# Recognition of a MoaD/ThiS family protein by an antibody Fv

An arginine stands on a surface loop of this MoaD/ThiS family protein from Chloroflexota, flanked by a glycine and an aspartate. Around it lies the site that an antibody Fv is designed to cover. All structures and binding effects described here are computed predictions, not experimental observations.

Target sequence: MKVNFYATLRAIVGTKTVEIDLNHGATIEHLVHAIVKRYPALREQLIDEQGNLQGHIHIFVNGRDVYYLEKDYKTPLQAEDRIDIFPPVGGGQTA

Starting Fv: VH: EVQLVQSGAEVKKPGSSVKVSCKASGGSVNKNAISWVRQAPGQGLEWMGVIIAILGFENYAQKFQGRVTITADESTSTAYMELSSLRSEDTAVYYCARGPEHSFAIGYWGQGTLVTVSS VL: NFMLTQPHSVSESPGKTVTISCTRSSGNIGKNYVQWYQQRPGSAPTTVIYENKPFPSGVPDRFSGSIDSSSNSASLTISGLKTEDEADYYCQSLDNRTAEGVFGGGTKLTVL

A model of the two together, with the target as the first chain:
């Protein structure tokens, strides 16, 4: 599947778009771990100290914020899905 | 209810630029997808691009890449579309449209802005 | 890039049901939601189907959207047709490769 990185994530990866191949039925969690295996410098951005996915990243599947907004962590991904991954917003400034 | 109010009609010469504004009443322009769509006289809808400013996401149709810039100003709740190097075929009504938070989809539409490019 | 093909025009009598098709030329239409927009003459478009369901703001339940993966098409169905439904209708779907919002060519609905 194609994975697109933005902002600081794109800078770490060195390119916008990469192809990640996953087994049939892979979920967002499997995808994130596969990304970190290929790009170890992304670990602290995507995975917390307990080994869980960071809570404030945005993972869009086919134009919808499935991870942050919908909290859907277990939906199987398809090979033709478009993935867009964004870091948390605003460098620590919150309301 | 979200309302999108666009700037008034413009007449432009070939080779110039136009910047159309889109003010959101009752909502953010940074957190929502703001799309721009145009319609030439007697023609269908043509997608130009989208911004989700809070996420740092911008995307433009390949046809307009290099000529279009979409921006958002949260302090005034206003989005902008600038199209440069205008030609007569850029004569169209230009619409802004706003989607729900964290989605690329379109939900609400502005009233449209006629841009006429003639010598 | 794919294309979305709509019939140029459809017509039907008040009170009847009309269906407007939107066929995707390549790729799988079922992987993305299909949006539908209504445009009356001289007016801006309005959203009538959002994520395959009636748009919450003022769209009556007689408007419905559906996907048929076997024909690679979407449909807008308007039951209980009213004269005020006379408009142009556009479908739209996301291109997963480019993230562009591809529009169909539009369909003129005439209510006779």
């Amino acid at each position: 599947m194609k994975v697109n990185f933005y902002a600081t994530l794109r800078a770490i990866v060195g390119t916008k778009t990469v192809e990640i191949d996953l087994n049939h039925g892979a979920t967002i969690e499997h995808l994130v771990h596969a990304i970190v295996k290929r790009y170890p410098a992304l670990r602290e951005q995507l995975i917390d100290e307990q080994g869980n996915l960071q809570g404030h990243i945005h993972i869009f599947v086919n134009g919808r914020d499935v991870y942050y907004l919908e909290k859907d962590y277990k939906t199987p991904l398809q090979a033709e899905d478009r993935i867009d991954i964004f870091p948390p917003v605003g460098g620590g400034q919150t309301a | 209810e979200v309302q999108l109010v666009q700037s008034g009609a413009e007449v432009k010469k070939p080779g110039s630029s136009v910047k159309v504004s889109c003010k959101a009443s009752g909502g953010s322009v940074n957190k929502n997808a703001i799309s721009w769509v145009r319609q030439a006289p007697g023609q269908g809808l043509e997608w130009m691009g989208v911004i989700i400013a809070i996420l740092g996401f911008e995307n433009y149709a390949q046809k307009f890449q290099g000529r279009v810039t979409i921006t958002a100003d949260e302090s005034t709740s206003t989005a902008y579309m600038e199209l440069s190097s205008l030609r007569s075929e850029d004569t169209a009504v230009y619409y802004c449209a706003r989607g729900p938070e964290h989605s690329f989809a379109i939900g609400y539409w502005g009233q449209g802005t006629l841009v006429t490019v003639s010598s | 890039n794919f294309m979305l093909t709509q019939p140029h025009s459809v017509s039907e009598s008040p009170g009847k049901t009309v269906t407007i098709s939107c066929t995707r030329s390549s790729g799988n239409i079922g992987k993305n939601y299909v949006q539908w927009y209504q445009q009356r003459p001289g007016s801006a478009p309005t959203t009538v189907i959002y994520e395959n369901k009636p748009f919450p703001s003022g769209v009556p339940d007689r408007f419905s959207g559906s996907i048929d993966s076997s024909s690679n098409s979407a449909s807008l169905t308007i039951s209980g047709l009213k004269t005020e439904d006379e408009a142009d209708y556009y479908c739209q779907s996301l291109d997963n490769r480019t993230a562009e919002g591809v529009f169909g060519g539009g369909t003129k609905l005439t209510v006779l």

Binder residues carry the label VH or VL, and unlabelled residues belong to the target. Numbering runs sequentially along each chain and follows no antibody scheme.

The arginine is Arg64, in the loop from Asn62 to Asp65. Nearby strands present an aromatic face of Tyr6, His58, Phe60 and Phe86, while Gln78, Glu80, Asp81 and Arg82 form a polar rim. In the starting complex, CDR-H2 lies over the aromatic face, CDR-H3 follows the loop, and VL reaches both Arg64 and the rim. Each mutant is made from and compared with the parent, the best design up to that point.

## CDR-H3 and the Arg64 loop

VH S103G removes a small hydroxyl side chain that only grazes Phe60 and Gly63. The change is predicted to weaken affinity, and the starting design remains the parent. The mutant cannot be placed reliably on the target, so its contacts are unknown. Since the serine touches so little, its contribution may lie in shaping CDR-H3.

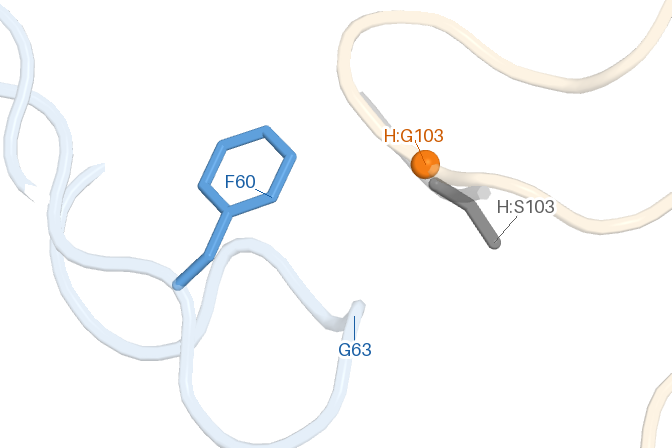
VH S103G is shown with the old side chain in gray, the new residue in orange, and target residues Phe60 and Gly63 in blue. Dashes in these pictures mark polar contacts in a single prediction; a bond that most other predictions lack is treated as absent in the text.

VH L55D/H102V alters two loops. VH Leu55 rests against His58, Phe60 and Phe86, while VH His102 lies against Asp65 and Tyr68 and hydrogen-bonds to Asp65 through both backbone and side chain. Per the model, the pair probably lowers affinity sharply, and it is set aside. No dependable pose emerges. A carboxylate would be costly to bury among aromatic rings, and valine has no polar side chain for Asp65, but the two effects cannot be separated.

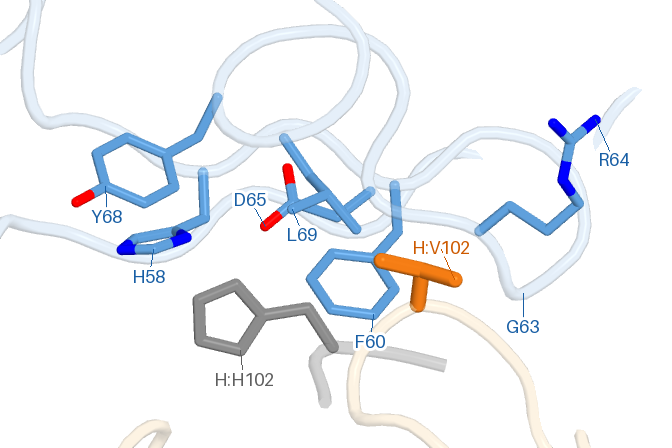
VH H102V is overlaid on the parent's pose near His58, Phe60, Asp65 and Tyr68.

VH A105G takes a methyl group from a CDR-H3 residue that has no lasting contact with the target. Adding this change should make binding tighter, and the mutant becomes the parent. The glycine makes no steady contact either, so direct interactions do not explain the gain. It may let the loop adopt a more suitable backbone conformation.

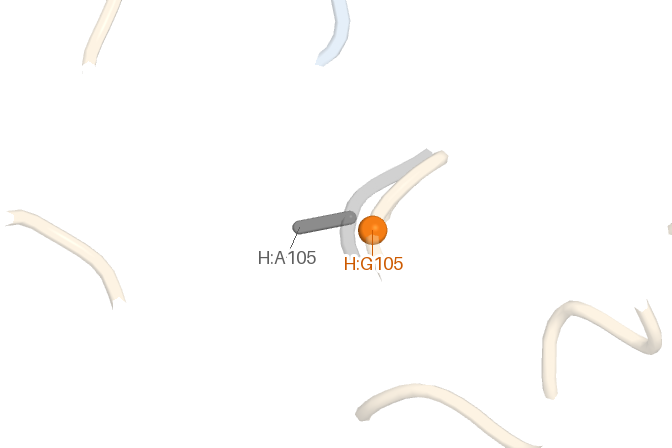
VH A105G is shown with no target residue near enough to be drawn.

The next mutant is VH H102G/VL N32D. In the current parent, VH His102 lies against His58, Phe60, Asp65 and Leu69, and VL Asn32 just brushes Asn62. If these changes were made, binding would probably be greatly improved, and both are carried forward.

VH Gly102 pairs its backbone with that of Asp65, and the backbones of VH Glu101 and VH Gly102 hydrogen-bond to Arg64. VH Phe104 now reaches Asp84, while VL Tyr33 no longer leans on Arg64. The backbone bond to Arg82 passes to VL Arg97 from VL Asn96, which also loses its packing there. VL Asp32 merely skims Leu69. Removing the histidine ring plausibly lets the main chain settle against the target loop, although neither change is tested alone.

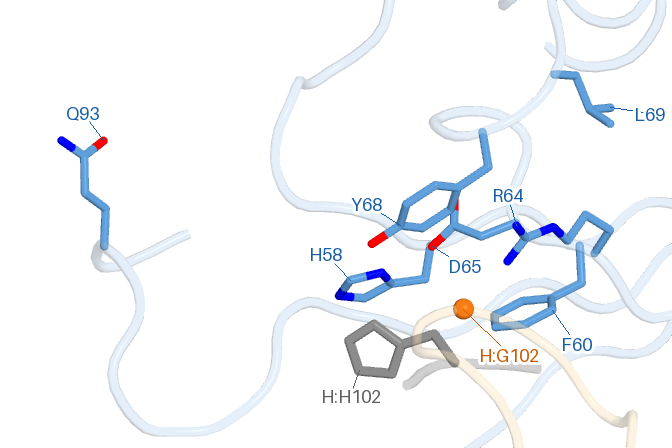
VH H102G is shown among His58, Phe60, Arg64, Asp65 and Leu69.

## The aromatic face at His58 and Phe60

VH L55Y/G102S enlarges both the leucine that covers His58, Phe60 and Phe86 and the glycine whose backbone engages Arg64 and Asp65. The prediction is much weaker affinity, so the parent stays. VH Tyr55 keeps the leucine's partners, reaches Val89 and hydrogen-bonds to His58. VH Ser102 bonds to Asp65 and touches Leu69, and VL Tyr33 returns to Arg64. However, the CDR-H3 backbone bonds to Arg64 disappear, as does a bond from VL Asn96 to the Glu80 backbone. The added contacts apparently fail to repay the disturbed fit.

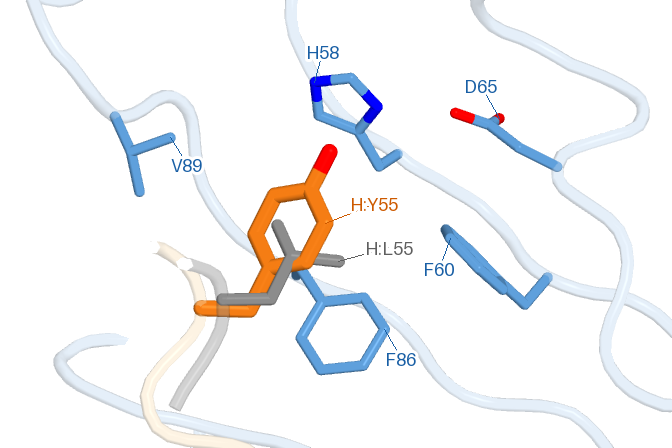
VH L55Y is shown against His58, Phe60, Phe86 and Val89.

VH L55Y/VL A99S combines the same replacement on the aromatic face with a change to the alanine that rests on Arg82. Per the model, this probably lowers affinity a great deal, and neither change is kept. VH Tyr55 again bonds to His58, and VL Ser99 and the VL Asn96 backbone bond to Arg82. VH Phe104 gains Phe86, while VL Leu94 leaves Asn62. The tyrosine, shared with the previous mutant, may be too bulky or polar here, though it is never isolated. A new hydrogen bond need not help, because its partners must first give up their bonds to water.

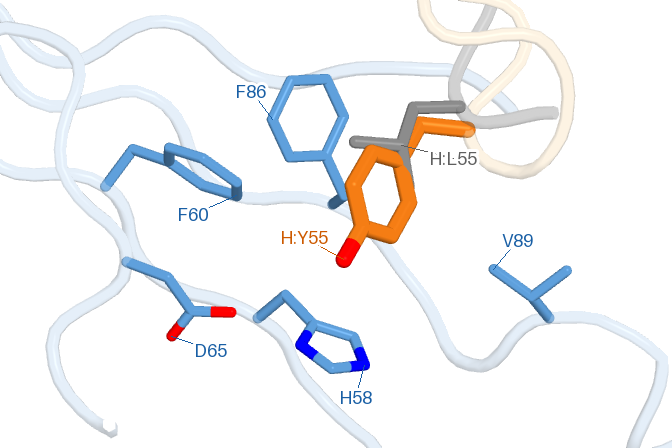
VH L55Y in this mutant is shown beside His58, Phe60, Asp65 and Phe86.

## Around Arg64 and Asp65

VL E51W puts an indole in place of the CDR-L2 glutamate that lies along Arg64 and forms a salt bridge with it. This change should make binding far weaker, and the parent is retained. The modelled pose is too uncertain to assign contacts. The likely cause is the loss of the arginine's countercharge, perhaps compounded by the bulk of tryptophan.

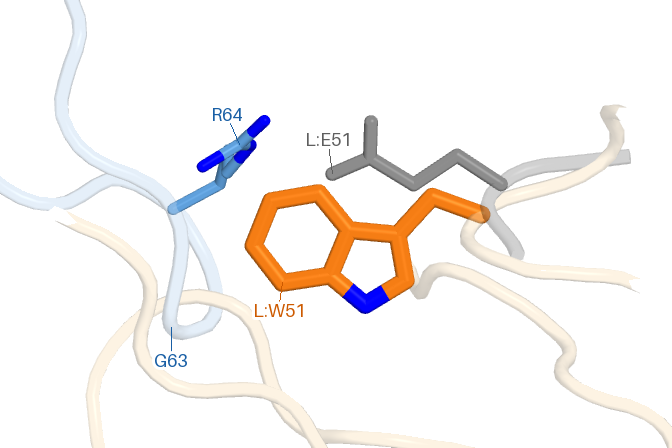
VL E51W is overlaid on the parent's pose beside Gly63 and Arg64.

VH G102W/VL R97Y replaces residues that act through their backbones, the glycine at Arg64 and Asp65 and the arginine at Arg82. If both changes were made, binding would probably be severely compromised, so they are dropped. VH Trp102 retains the Asp65 backbone pairing and spreads over His58, Asp65, Tyr68 and Leu69. VL Tyr97 keeps the bond to Arg82 and touches Lys2, and VH Ile52 meets Phe60. Yet the CDR-H3 backbone lets go of Arg64, suggesting that broad side-chain contact is a poor substitute for a close main-chain approach.

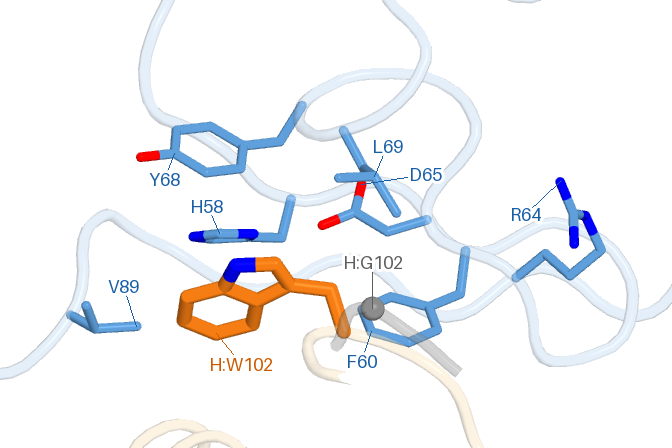
VH G102W is shown with His58, Arg64, Asp65, Tyr68 and Leu69.

## The Tyr6 edge and the surface near Gly63

VH F57L/G102P changes the ring that lies against Tyr6 and Phe86, together with the glycine bonded to Arg64 and Asp65. Affinity is predicted to fall steeply, and the parent stands. No trustworthy structure is obtained. Proline lacks an amide hydrogen and restricts the backbone, while leucine offers no flat aromatic surface, so either change could be responsible.

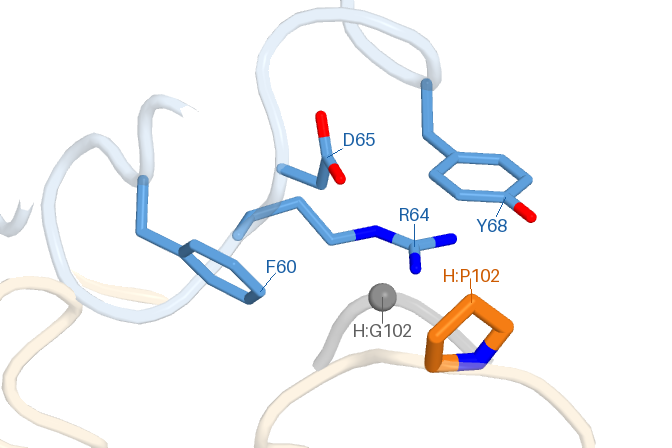
VH G102P is overlaid on the parent's pose near Phe60, Arg64, Asp65 and Tyr68.

VH F57Y/VL Y50F adds a hydroxyl to the ring at Tyr6 and Phe86 and removes one from a framework residue with no steady target contact. Per the model, affinity probably drops greatly, and the pair is not retained. VH Tyr57 keeps the same neighbours and VL Phe50 grazes Arg64, but the Fv shifts on the target. VH Phe104 gains Phe86, and VL Asn96 loses the Glu80 backbone. These contacts do not readily explain so large a loss, and either change might have moved the pose.

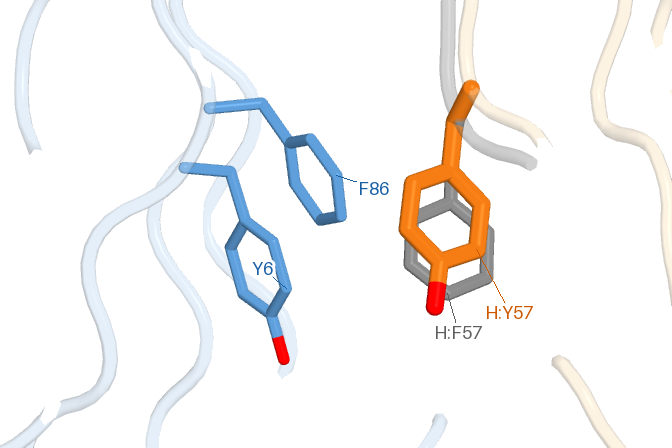
VH F57Y is shown at Tyr6 and Phe86, with the parent overlaid on the mutant's pose.

The next changes are VH F104R/VL R97K. VH Phe104 sits against Phe60, Gly63 and Asp84 and pairs its backbone with that of Gly63, while the VL Arg97 backbone bonds to Arg82. Introducing them should make binding much weaker, and the parent is unchanged. The mutant has no well-defined placement. Lysine preserves the charge and could make the same backbone bond, so suspicion falls mainly, without proof, on exchanging the phenyl ring for a charged group.

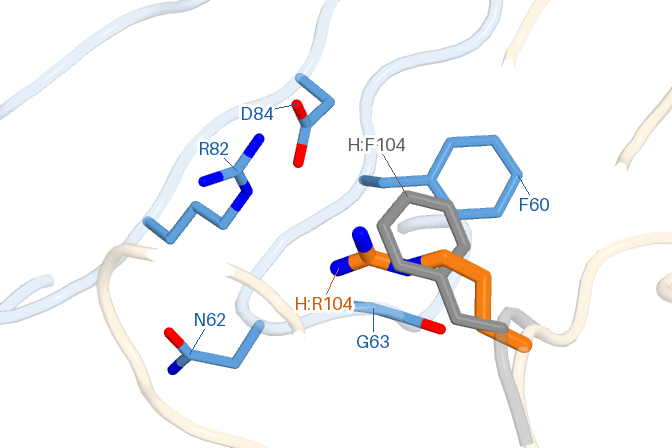
VH F104R is overlaid on the parent's pose among Phe60, Gly63, Arg82 and Asp84.

VH G56V adds a branched side chain at a CDR-H2 position with no persistent target contact. If this change were made, binding would probably be about the same, and the parent keeps its glycine. The valine also stays clear of the target, although VH Phe104 picks up Phe86. There appears to be room here but little for a side chain to engage.

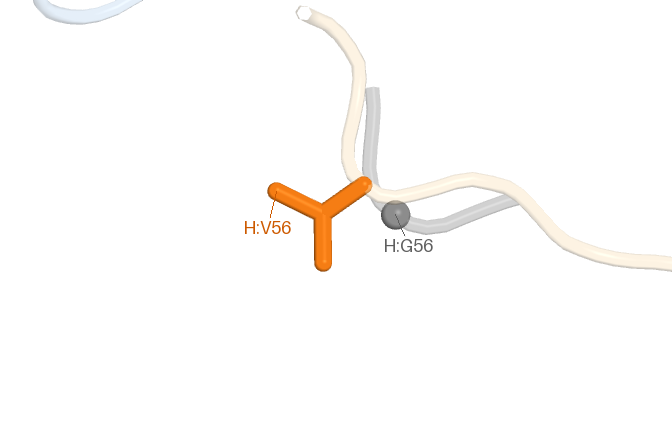
VH G56V is shown with no target residue within drawing distance.

In VH S103Y/F104L, the serine being replaced now rests on Arg64, and the phenylalanine contacts Phe60, Gly63 and Asp84. The computed result is a large loss of affinity, and the mutant is discarded. VH Tyr103 still meets Arg64. VH Leu104 holds on to Gly63 but loses Phe60 and Asp84, while VH Ile52 comes against Phe60. The CDR-H3 backbone bonds to Arg64 and the VL Asn96 bond to Glu80 also go. Leucine may underfill the ring's place, and tyrosine may crowd the loop.

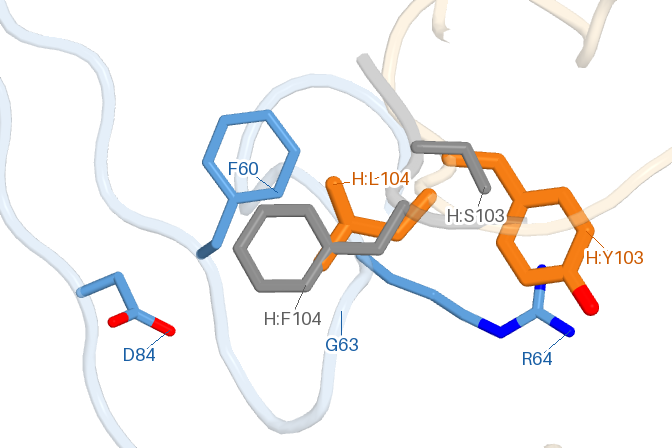
VH S103Y/F104L is shown with Phe60, Gly63, Arg64 and Asp84.

## The flanks of the site and the polar rim

VL D32I/E51A removes two negative charges, an aspartate that skims Leu69 and the glutamate paired with Arg64. Per the model, this probably lowers affinity substantially, so the parent remains. VL Ile32 makes no steady contact, and VL Ala51 hardly reaches Arg64. The pose moves and the CDR-H3 backbone bonds to Arg64 are lost. Taken with VL E51W, this suggests that the salt bridge helps position the arginine for VH as well.

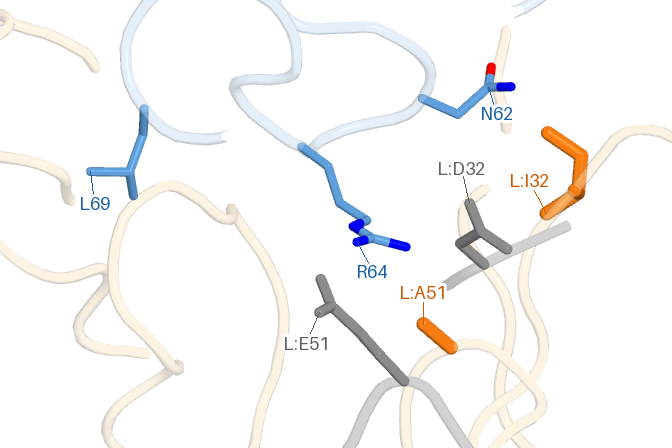
VL D32I/E51A is shown with Asn62, Arg64 and Leu69.

VH I54L/S103D reshapes the side chain lying on Val89 and places a charge at the serine touching Arg64. Together these changes should make binding far weaker, and they are not adopted. Without a reliable pose, the cause remains open. An aspartate near an arginine may lack the geometry to pair with it, and leucine branches differently from isoleucine despite its equal size.

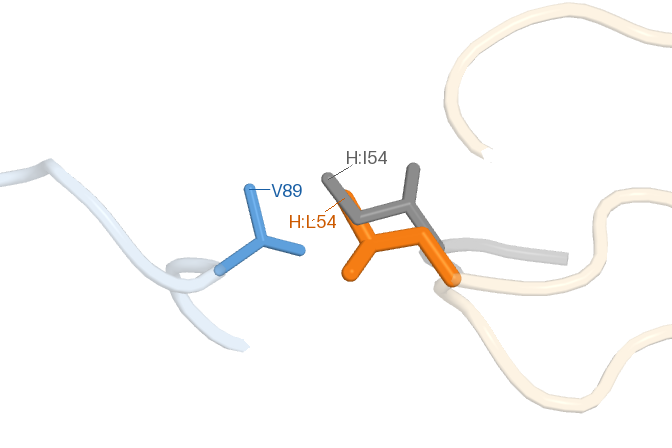
VH I54L is overlaid on the parent's pose next to Val89.

VH S103N/VL N28R changes the same serine at Arg64 and a CDR-L1 asparagine in faint contact with Gln78 and Glu80. With both in place, binding would probably be essentially untouched, and the parent is kept. VL Arg28 forms a salt bridge with Glu80. VH Asn103 only brushes Phe60, Gly63 and Arg64, and the CDR-H3 backbone bonds to Arg64 vanish. A gain at the rim may offset a loss at the loop, or both effects may be small.

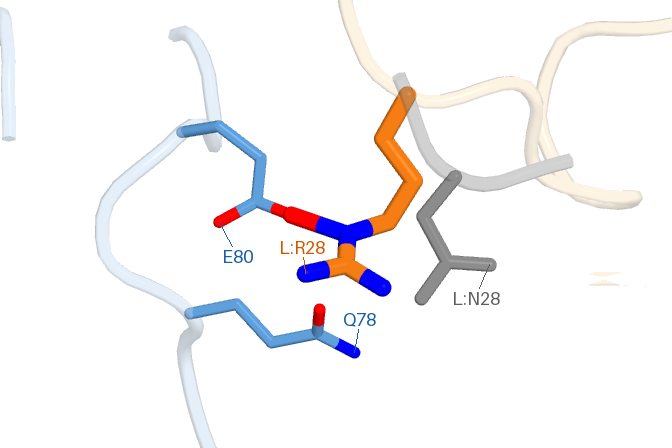
VL N28R is shown beside Gln78 and Glu80.

VL K31R/D32N replaces a lysine that, in this parent, lightly touches Asn62, Gln78, Glu80 and Asp81, and returns the aspartate near Leu69 to asparagine. The pair is predicted to improve affinity, and the mutant becomes the parent. VL Arg31 lies along Gln78 and Glu80, forms a salt bridge with Asp81 and bonds to Asn62 through its backbone. VL Asn32 just reaches Asn62. VL Asn96 settles against Asn62 and Arg82, taking back the backbone bond to Arg82 from VL Arg97. The broad guanidinium group plausibly suits this acidic stretch, though removing a nearby negative charge may also help.

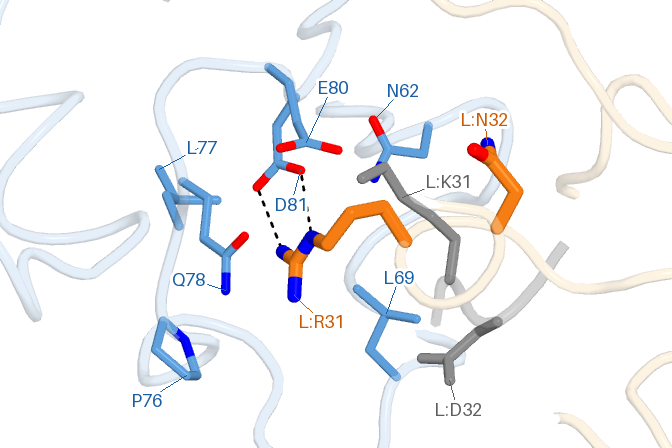
VL K31R/D32N is shown with Asn62, Leu69, Gln78, Glu80 and Asp81.

## The whole interface

This last parent is the best design of the series. It differs from the start by VH H102G/A105G and VL K31R, is predicted to bind far better, and has a confidently modelled interface.

Final Fv: VH: EVQLVQSGAEVKKPGSSVKVSCKASGGSVNKNAISWVRQAPGQGLEWMGVIIAILGFENYAQKFQGRVTITADESTSTAYMELSSLRSEDTAVYYCARGPEGSFGIGYWGQGTLVTVSS VL: NFMLTQPHSVSESPGKTVTISCTRSSGNIGRNYVQWYQQRPGSAPTTVIYENKPFPSGVPDRFSGSIDSSSNSASLTISGLKTEDEADYYCQSLDNRTAEGVFGGGTKLTVL

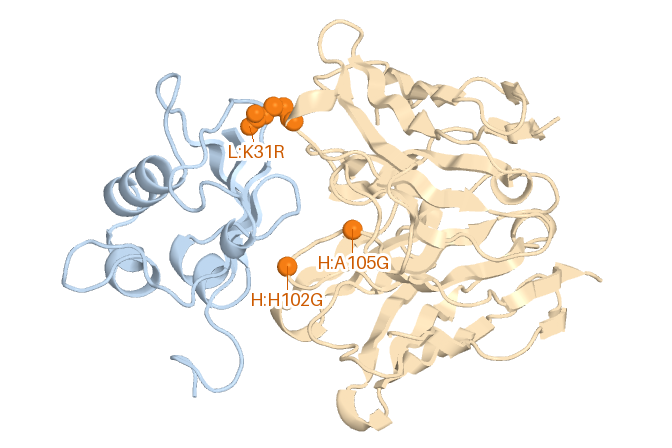
The final complex is shown with the target in pale blue, the binder in pale orange and the side chains that differ from the start as orange spheres.

On the aromatic face and its border, the predictions favor nonpolar side chains of matching shape: VH Leu55 over His58, Phe60 and Phe86, VH Phe57 at Tyr6 and Phe86, VH Phe104 at Phe60 and Gly63, and VH Ile54 at Val89. Along the Arg64 loop they favor backbone hydrogen bonding, with glycine at VH 102, serine at VH 103 and a supporting glycine at VH 105, while VL Glu51 supplies the countercharge. At the rim they favor VL Arg31 with VL Asn32 beside it, the amide of VL Asn96 for hydrogen bonding, and the nonpolar VL Leu94 and VL Ala99 against Asn62 and Arg82.

The predictions argue against losing the acid at VL 51, placing a charge or tyrosine at VH 55, replacing either contacting phenylalanine, or building out VH 102. Most of these cautions rest on paired changes, so each residue's share is uncertain. Across the series, a close backbone fit and well-placed charges appear to count for more than added bulk or extra contacts.